Minibinder design review: an Actinomycetota septum formation-related domain-containing protein

Target sequence: MRKLGVILMAAALLAAACGDDGPTRDPQGSIADTGAASVFSFRTGDCFDDPSGDQTEVAELSAVPCTEPHDNEIYFTFDLPDGDFPGQDSIVSSASDACLGEVFSAYVGIAYDQSALDVFPVTPTETSWAGGDRTVYCALYNLDLSKLTGSARGTGW

Starting binder, 84 residues: DLEEELARLLFSRSGSSVVNAREFAAFVRSVFSSDEAFLRLRFGAREFFRKKKEKGEPVEITREEFIQILRDNPDVLKDVREVR

Computed backbone of the complex, before any changes:
Amino acid sequence: MRKLGVILMAAALLAAACGDDGPTRDPQGSIADTGAASVFSFRTGDCFDDPSGDQTEVAELSAVPCTEPHDNEIYFTFDLPDGDFPGQDSIVSSASDACLGEVFSAYVGIAYDQSALDVFPVTPTETSWAGGDRTVYCALYNLDLSKLTGSARGTGW
Amino acid sequence: DLEEELARLLFSRSGSSVVNAREFAAFVRSVFSSDEAFLRLRFGAREFFRKKKEKGEPVEITREEFIQILRDNPDVLKDVREVR
Repeated sequence: MRKLGVILMAAALLAAACGDDGPTRDPQGSIADTGAASVFSFRTGDCFDDPSGDQTEVAELSAVPCTEPHDNEIYFTFDLPDGDFPGQDSIVSSASDACLGEVFSAYVGIAYDQSALDVFPVTPTETSWAGGDRTVYCALYNLDLSKLTGSARGTGW
Repeated sequence: DLEEELARLLFSRSGSSVVNAREFAAFVRSVFSSDEAFLRLRFGAREFFRKKKEKGEPVEITREEFIQILRDNPDVLKDVREVR
């Protein structure tokens, strides 16, 4: 199992990955079809719906093309520093600093406190952190929780 | 009790036994001095509102639910400015 031990180990790793877990994307890189996709495969500009029920930790988000009605849009992403899990309170503080600052107004075209939109962070959990997750998504949504249609980029909403 | 005092102020200001997400956000912005407190309370309230939307109920909270949101986030109470 030397050179083909690589094939055996690669085949086992590919089987464990179980194929593509990202959303279907058009040639411009935008989500093209609704469907569940790995929470780790989302990018700035992607749209998604809230999970059903009382799920507090998710491995997948319900991807939605931004041209279709959707709950949320990712407007910024950033990585937390490597190290020990910083704790939920520290993560929320970092997310507040990053998500509510100039990245919101740069994306939407209006200051956060003047917007009809609100925000929430999608953050690492202690479990996902142990697996190497460091990424915070800043997501925007309609303050009254009605669905949005179209991207919020440059809208001034 | 500060939670009950804040609830009295909000629900007397609204003139209703329930408040919607916009009324909640406006009140929290007027009373709390930090963006972190605002985010924590909005995040806590979002789950109540989301569950009501999922059930097809009006997206509103009662006085008791408002007090619960505050009690779930006790550290924000250090950031209360003038309640008037």

The target is a septum formation-related domain-containing protein from unclassified Actinomycetota, or possibly one domain of it. The site mixes acidic residues (Asp50, Asp89, Asp118) with hydrophobic ones (Tyr112, Phe120, Leu143, Leu145), and the binder meets it mainly through helices 2 and 3. All structures and binding effects here are computed, not measured. Each round makes substitutions in the working design, the best binder so far.

In round 1, p.Ala21Gln with p.Phe38Met seems to leave predicted affinity intact. Gln21 extends its reach from target Leu143 to Asp144, and Met38 still meets target Tyr112, but two hydrophobic contacts disappear elsewhere. Neither substitution is kept.

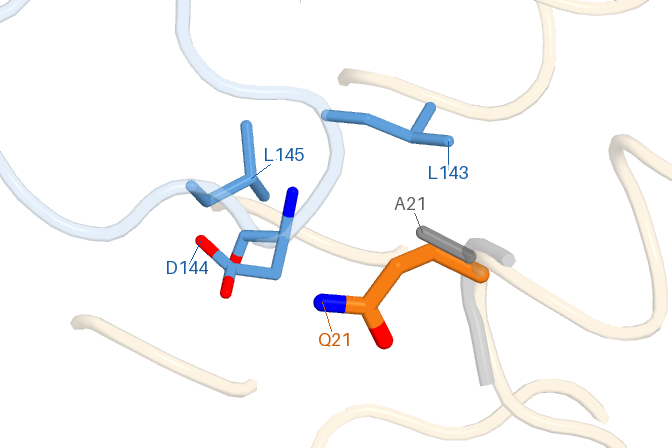
Binder p.Ala21Gln, old side chain gray and new orange, with target Leu143, Asp144 and Leu145 in blue. Throughout, dashed lines are the polar contacts of just the one model drawn; the text goes by what most predictions agree on, which may be fewer bonds.

With p.Val59Ile, the round 2 binder is expected to bind about as avidly as the working design. This loop position only grazes the target, at Leu145 before and Asp144 after, so an extra methyl group probably has little to grip. Val59 stays.

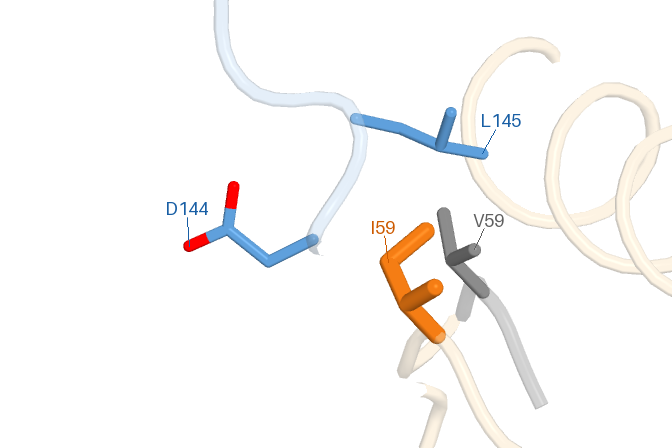
Binder p.Val59Ile with target Asp144 and Leu145.

In round 3, the model suggests that p.Glu36Asn with p.Arg50Ser leaves affinity far lower. Glu36 hydrogen-bonds to target Ser93, and Arg50 to the target backbone at Pro51 and Gly53. Shorter side chains may fall short of these partners, but the variant cannot be placed reliably. Both are dropped.

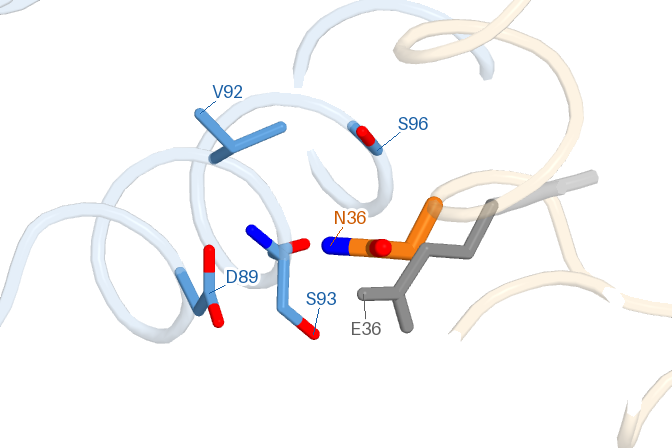
Binder p.Glu36Asn with target Asp89, Val92, Ser93 and Ser96.

In round 4, the predicted effect of p.Ala21Arg with p.Glu54His is weaker binding. Ala21 sits against target Leu143, while Glu54 bonds to the backbone of target Gly53. The new complex is too uncertain to show what replaces these contacts, and the starting design stands.

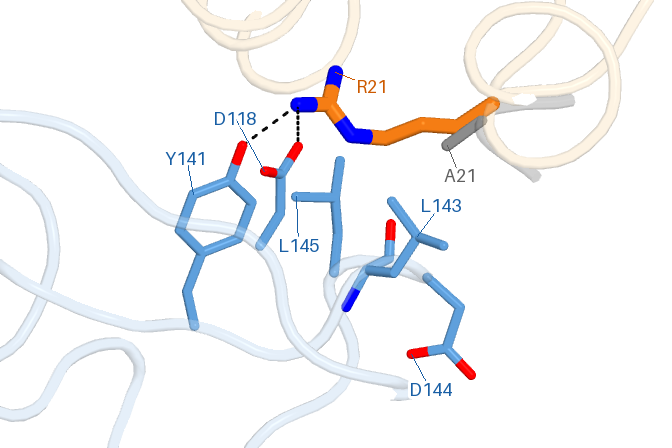
Binder p.Ala21Arg with target Leu143, Asp144 and Leu145.

In round 5, combining p.Arg22Glu, p.Ala26Arg, p.Glu36His and p.Val76Tyr seems to enhance predicted affinity greatly. Arg26 and Tyr76 add contacts with target Leu143 and Leu4, respectively. His36 keeps the bond to target Ser93 while removing a negative charge facing an acidic surface. Binder Arg29, though unchanged, now hydrogen-bonds to the target backbone at Tyr112, Ser115 and Leu117. These gains may outweigh position 22 trading its salt bridge with target Asp144 for a like-charge pairing. All four carry forward, with no way to credit one alone.

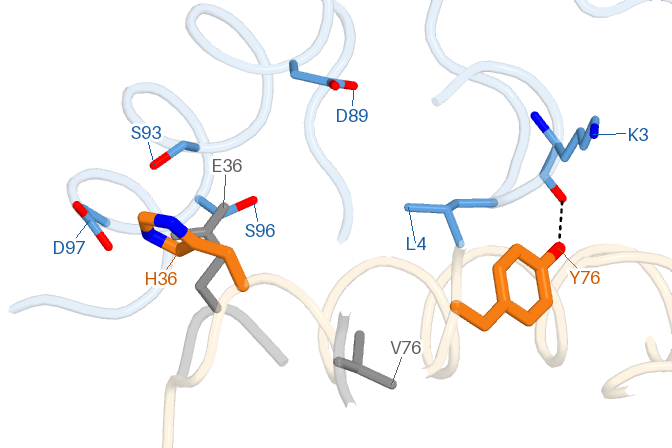
Binder p.Glu36His and p.Val76Tyr with target Leu4, Ser93 and Ser96.

With p.Ala21Leu and p.Glu54Ser, the round 6 binder is expected to bind far less avidly than the new working design. Leu21 reaches target Leu143 and Leu145, but the binder shifts and its Ala25 and Arg26 leave Leu143. Ser54 loses glutamate's hold on target Ser52 and Gly53. Either added bulk or lost reach could be responsible, and neither substitution stays.

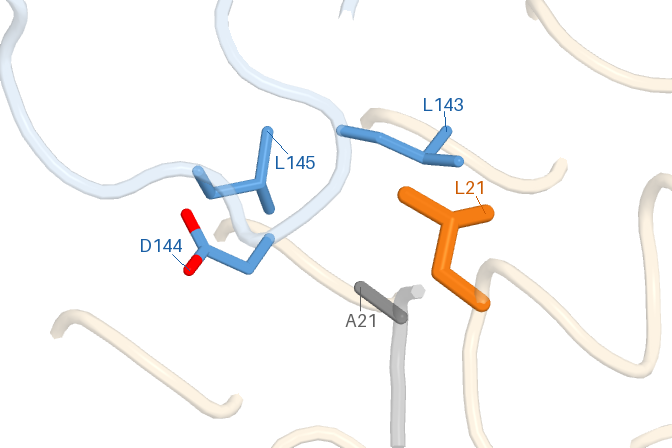
Binder p.Ala21Leu with target Leu143, Asp144 and Leu145.

In round 7, the model suggests that p.Arg29Trp, p.Leu39Tyr, p.Arg40Lys and p.Arg50Gln leave affinity much lower. Lys40 preserves the salt bridge to target Asp89, and Tyr39 adds a hydrogen bond to target Asp97. Gln50 bonds to target Asp50, but both it and Trp29 forfeit the arginines' backbone bonds, a plausible cause of the decline. The set is discarded.

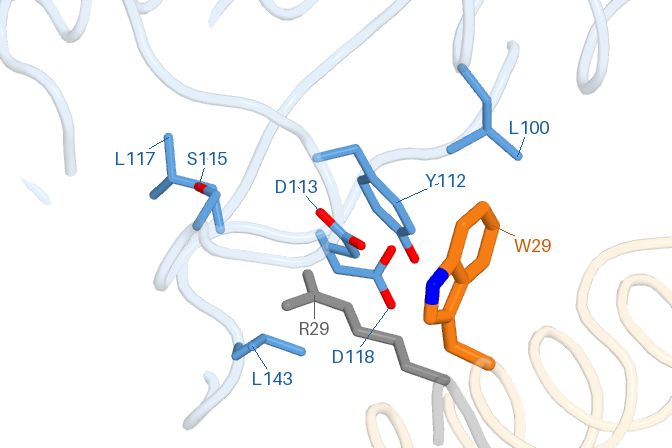
Binder p.Arg29Trp with target Tyr112, Asp113, Ser115 and Leu117.

In round 8, the computed effect of p.Arg29Lys, p.His36Phe, p.Phe43Met and p.Asp75Glu is weaker binding. Lys29 retains the backbone bonds, Met43 stays against target Phe120 and Pro121, and Glu75 makes no lasting contact. Phe36 cannot hydrogen-bond to target Ser93, and binder Lys53 loses its salt bridge to target Asp71. The polar losses may matter, but the cause is unresolved and none of the four is kept.

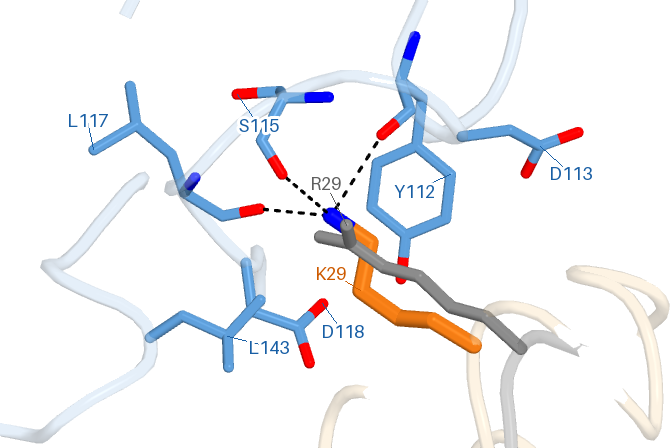
Binder p.Arg29Lys with target Tyr112, Ser115 and Leu117.

In round 9, p.Glu54Lys seems to diminish predicted affinity. Lys54 bonds more extensively to the target backbone from Pro51 to Gly53, yet binder Arg50 loses its Gly53 bond, and binder Lys51 and Lys53 lose salt bridges to target Asp54 and Asp71. Another positive charge may unsettle this already basic stretch, so Glu54 stays.

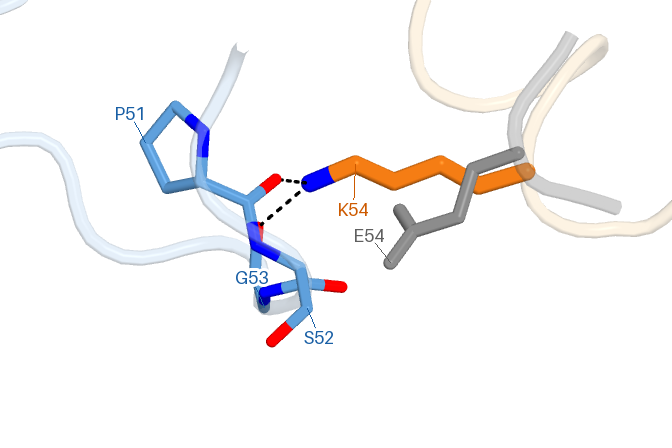
Binder p.Glu54Lys with target Pro51, Ser52 and Gly53.

With p.Lys53His, the round 10 binder is predicted to bind less avidly. Lysine pairs with target Asp71 and holds target Leu145 through packing and a backbone hydrogen bond. Histidine merely brushes Leu145, probably because it is shorter and mostly neutral. Lys53 remains.

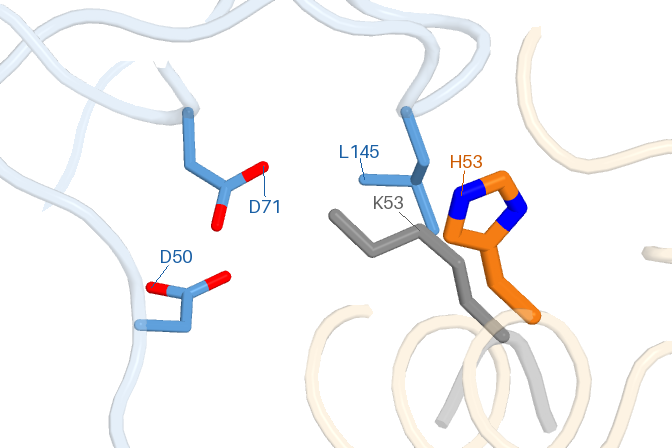
Binder p.Lys53His with target Asp50, Asp71 and Leu145.

In round 11, the model suggests that p.Glu22Arg, p.Arg29Lys, p.Arg40His and p.Glu54Lys leave affinity far lower. Arg22 removes the like-charge pairing with target Asp144 without restoring the salt bridge. Lys29 misses the backbone bonds this time, His40 loses the bridge to target Asp89, and neither Lys54 nor binder Arg50 bonds to target Gly53. Greater positive charge apparently cannot replace specific contacts, and the set is dropped.

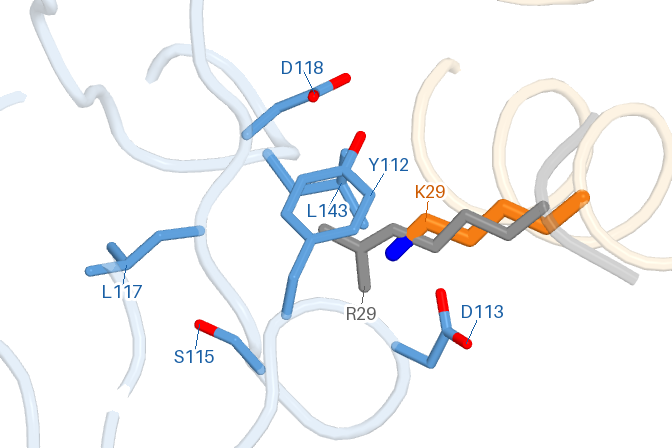
Binder p.Arg29Lys with target Tyr112, Ser115, Leu117 and Leu143.

In round 12, the predicted effect of p.Ala21Val, p.Phe43Leu, p.Phe49Tyr and p.Arg50Val is much weaker binding. The first three alter residues facing hydrophobic target patches, while valine cannot make Arg50's side-chain hydrogen bonds. No dependable arrangement of the complex emerges, so contacts cannot settle the cause. The working design is unchanged.

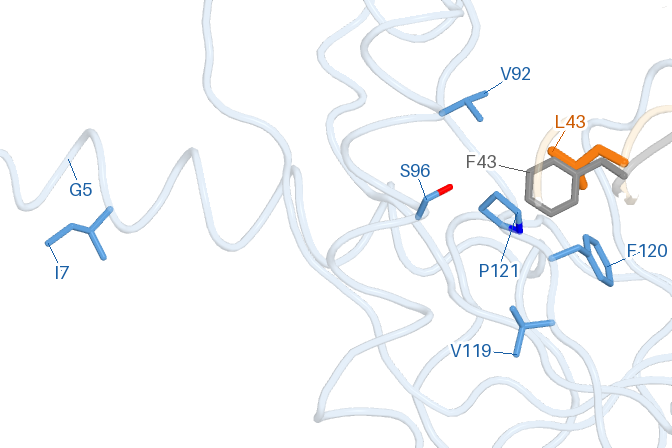
Binder p.Phe43Leu with target Ile7, Val92, Phe120 and Pro121.

In round 13, p.Asp35Arg with p.Val59Ile seems to diminish modelled affinity. Unlike Asp35, Arg35 reaches from its loop to target Leu100 and bonds to its backbone. Ile59 remains peripheral, and binder Ala25 loses target Leu143. These contacts do not clearly explain the decline, and the pair is set aside.

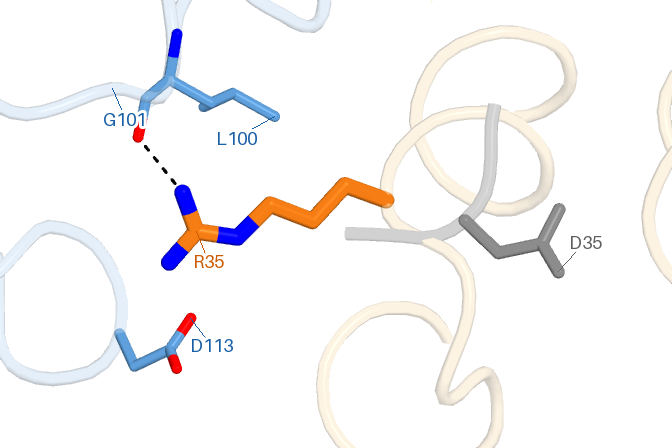
Binder p.Asp35Arg, the old binder overlaid on the new pose, with target Leu100, Gly101 and Asp113.

With p.Arg29Tyr, the round 14 binder is expected to bind less avidly. The ring rests against target Tyr112 and Asp113 but makes none of arginine's backbone bonds. Binder Arg26 picks up a bond to target Ser115, yet it and Ala25 leave target Leu143. This lone substitution suggests that Arg29 helps seat helix 2, and arginine stays.

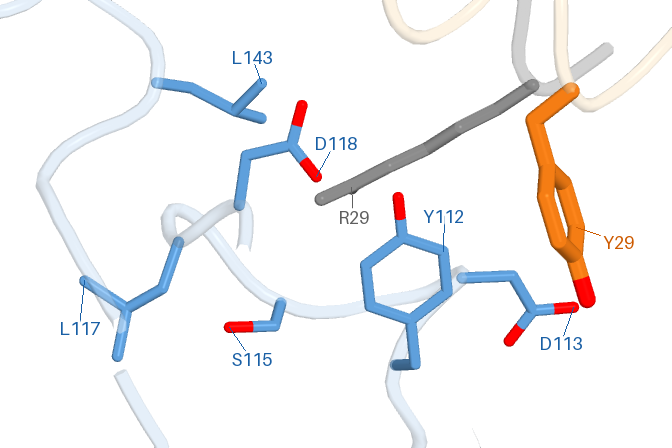
Binder p.Arg29Tyr with target Tyr112, Asp113, Ser115 and Leu143.

In round 15, the model suggests that p.Phe38Thr with p.Phe43Met leaves affinity higher. Position 38 has no steady target contact before or after. Met43 keeps target Pro121 but gives up phenylalanine's contacts with Ile7, Val92 and Phe120. Meanwhile, binder Ala21, Asp35 and His36 gain target Leu145, Tyr112 and Ser96, respectively. Smaller side chains may let the binder settle better, though neither is tested alone. Both carry forward.

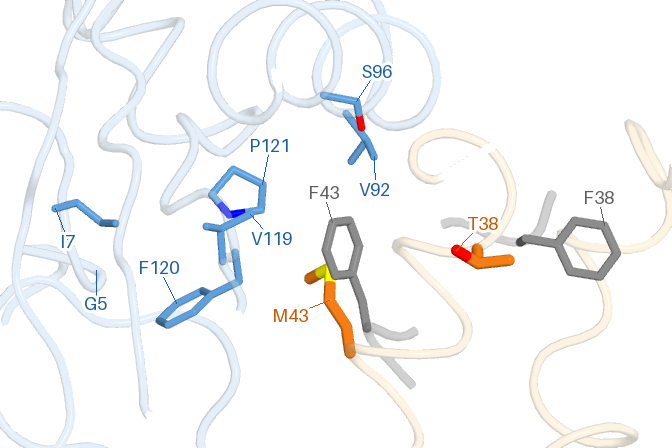
Binder p.Phe43Met and p.Phe38Thr with target Ile7, Val92, Phe120 and Pro121.

In round 16, the computed effect of p.Arg29Gln, p.His36Tyr, p.Arg42Asn and p.Met43Tyr is far weaker binding. Gln29 loses the backbone bonds, Tyr36 loses histidine's current bond to target Asp97, and Asn42 reduces a salt bridge with target Asp118 to a hydrogen bond. Tyr43 meets target Ile7 and Phe120, which apparently does not compensate. All four are dropped.

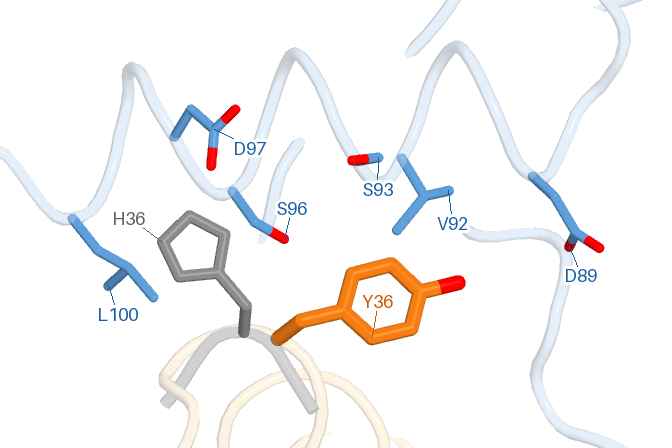
Binder p.His36Tyr with target Val92, Ser93, Ser96 and Asp97.

In round 17, p.Asp35Arg seems to enhance predicted affinity. Asp35 now lies against target Leu100 and Tyr112, close to the negative Asp113. Arginine preserves that packing, removes the likely repulsion and bonds to the Leu100 backbone, and it is kept. The contrast with round 13 may reflect the changed surroundings or the absence of p.Val59Ile.

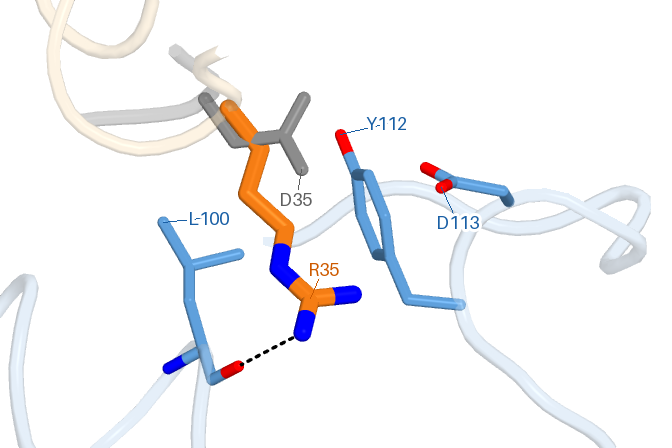
Binder p.Asp35Arg with target Leu100, Tyr112 and Asp113.

The best design carries p.Arg22Glu, p.Ala26Arg, p.Asp35Arg, p.Glu36His, p.Phe38Thr, p.Phe43Met and p.Val76Tyr. Its interface is modelled with confidence, and it is predicted to bind far better than the start.

Final sequence: DLEEELARLLFSRSGSSVVNAEEFARFVRSVFSSRHATLRLRMGAREFFRKKKEKGEPVEITREEFIQILRDNPDYLKDVREVR

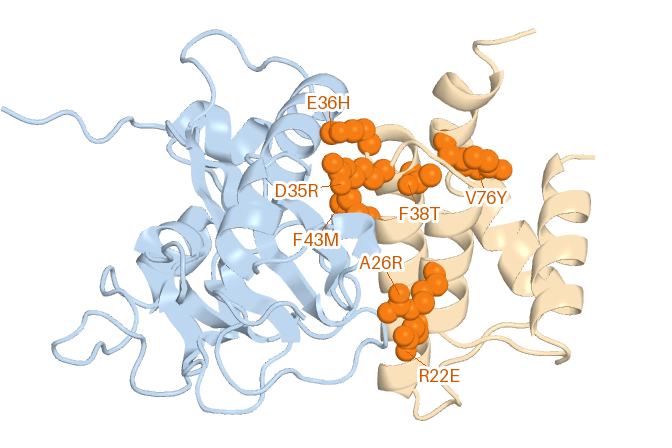
The final complex, target pale blue and binder pale orange, with side chains that differ from the start as orange spheres.

The predictions favor long basic side chains placed to reach the target's backbone and acidic groups. Single substitutions support binder Arg29 at the target backbone of Tyr112, Ser115 and Leu117, Arg35 at target Leu100, and Lys53 at target Leu145. Binder Arg40 and Arg42 pair with target Asp89 and Asp118, and binder Arg50 holds target Pro51 and Gly53, although evidence for these comes from combined changes. Binder Arg46 bridges to target Asp50 but is untested.

Around these anchors, the predictions favor a small Ala21, with Ala25 and Arg26 against target Leu143, a hydrogen-bonding His36, Thr38 together with Met43, and an acidic Glu54. They argue against aromatic residues at binder position 29, shortening the basic anchors, and adding positive charge simply because the target is acidic. A new contact needs to be weighed against whatever the neighboring residues lose.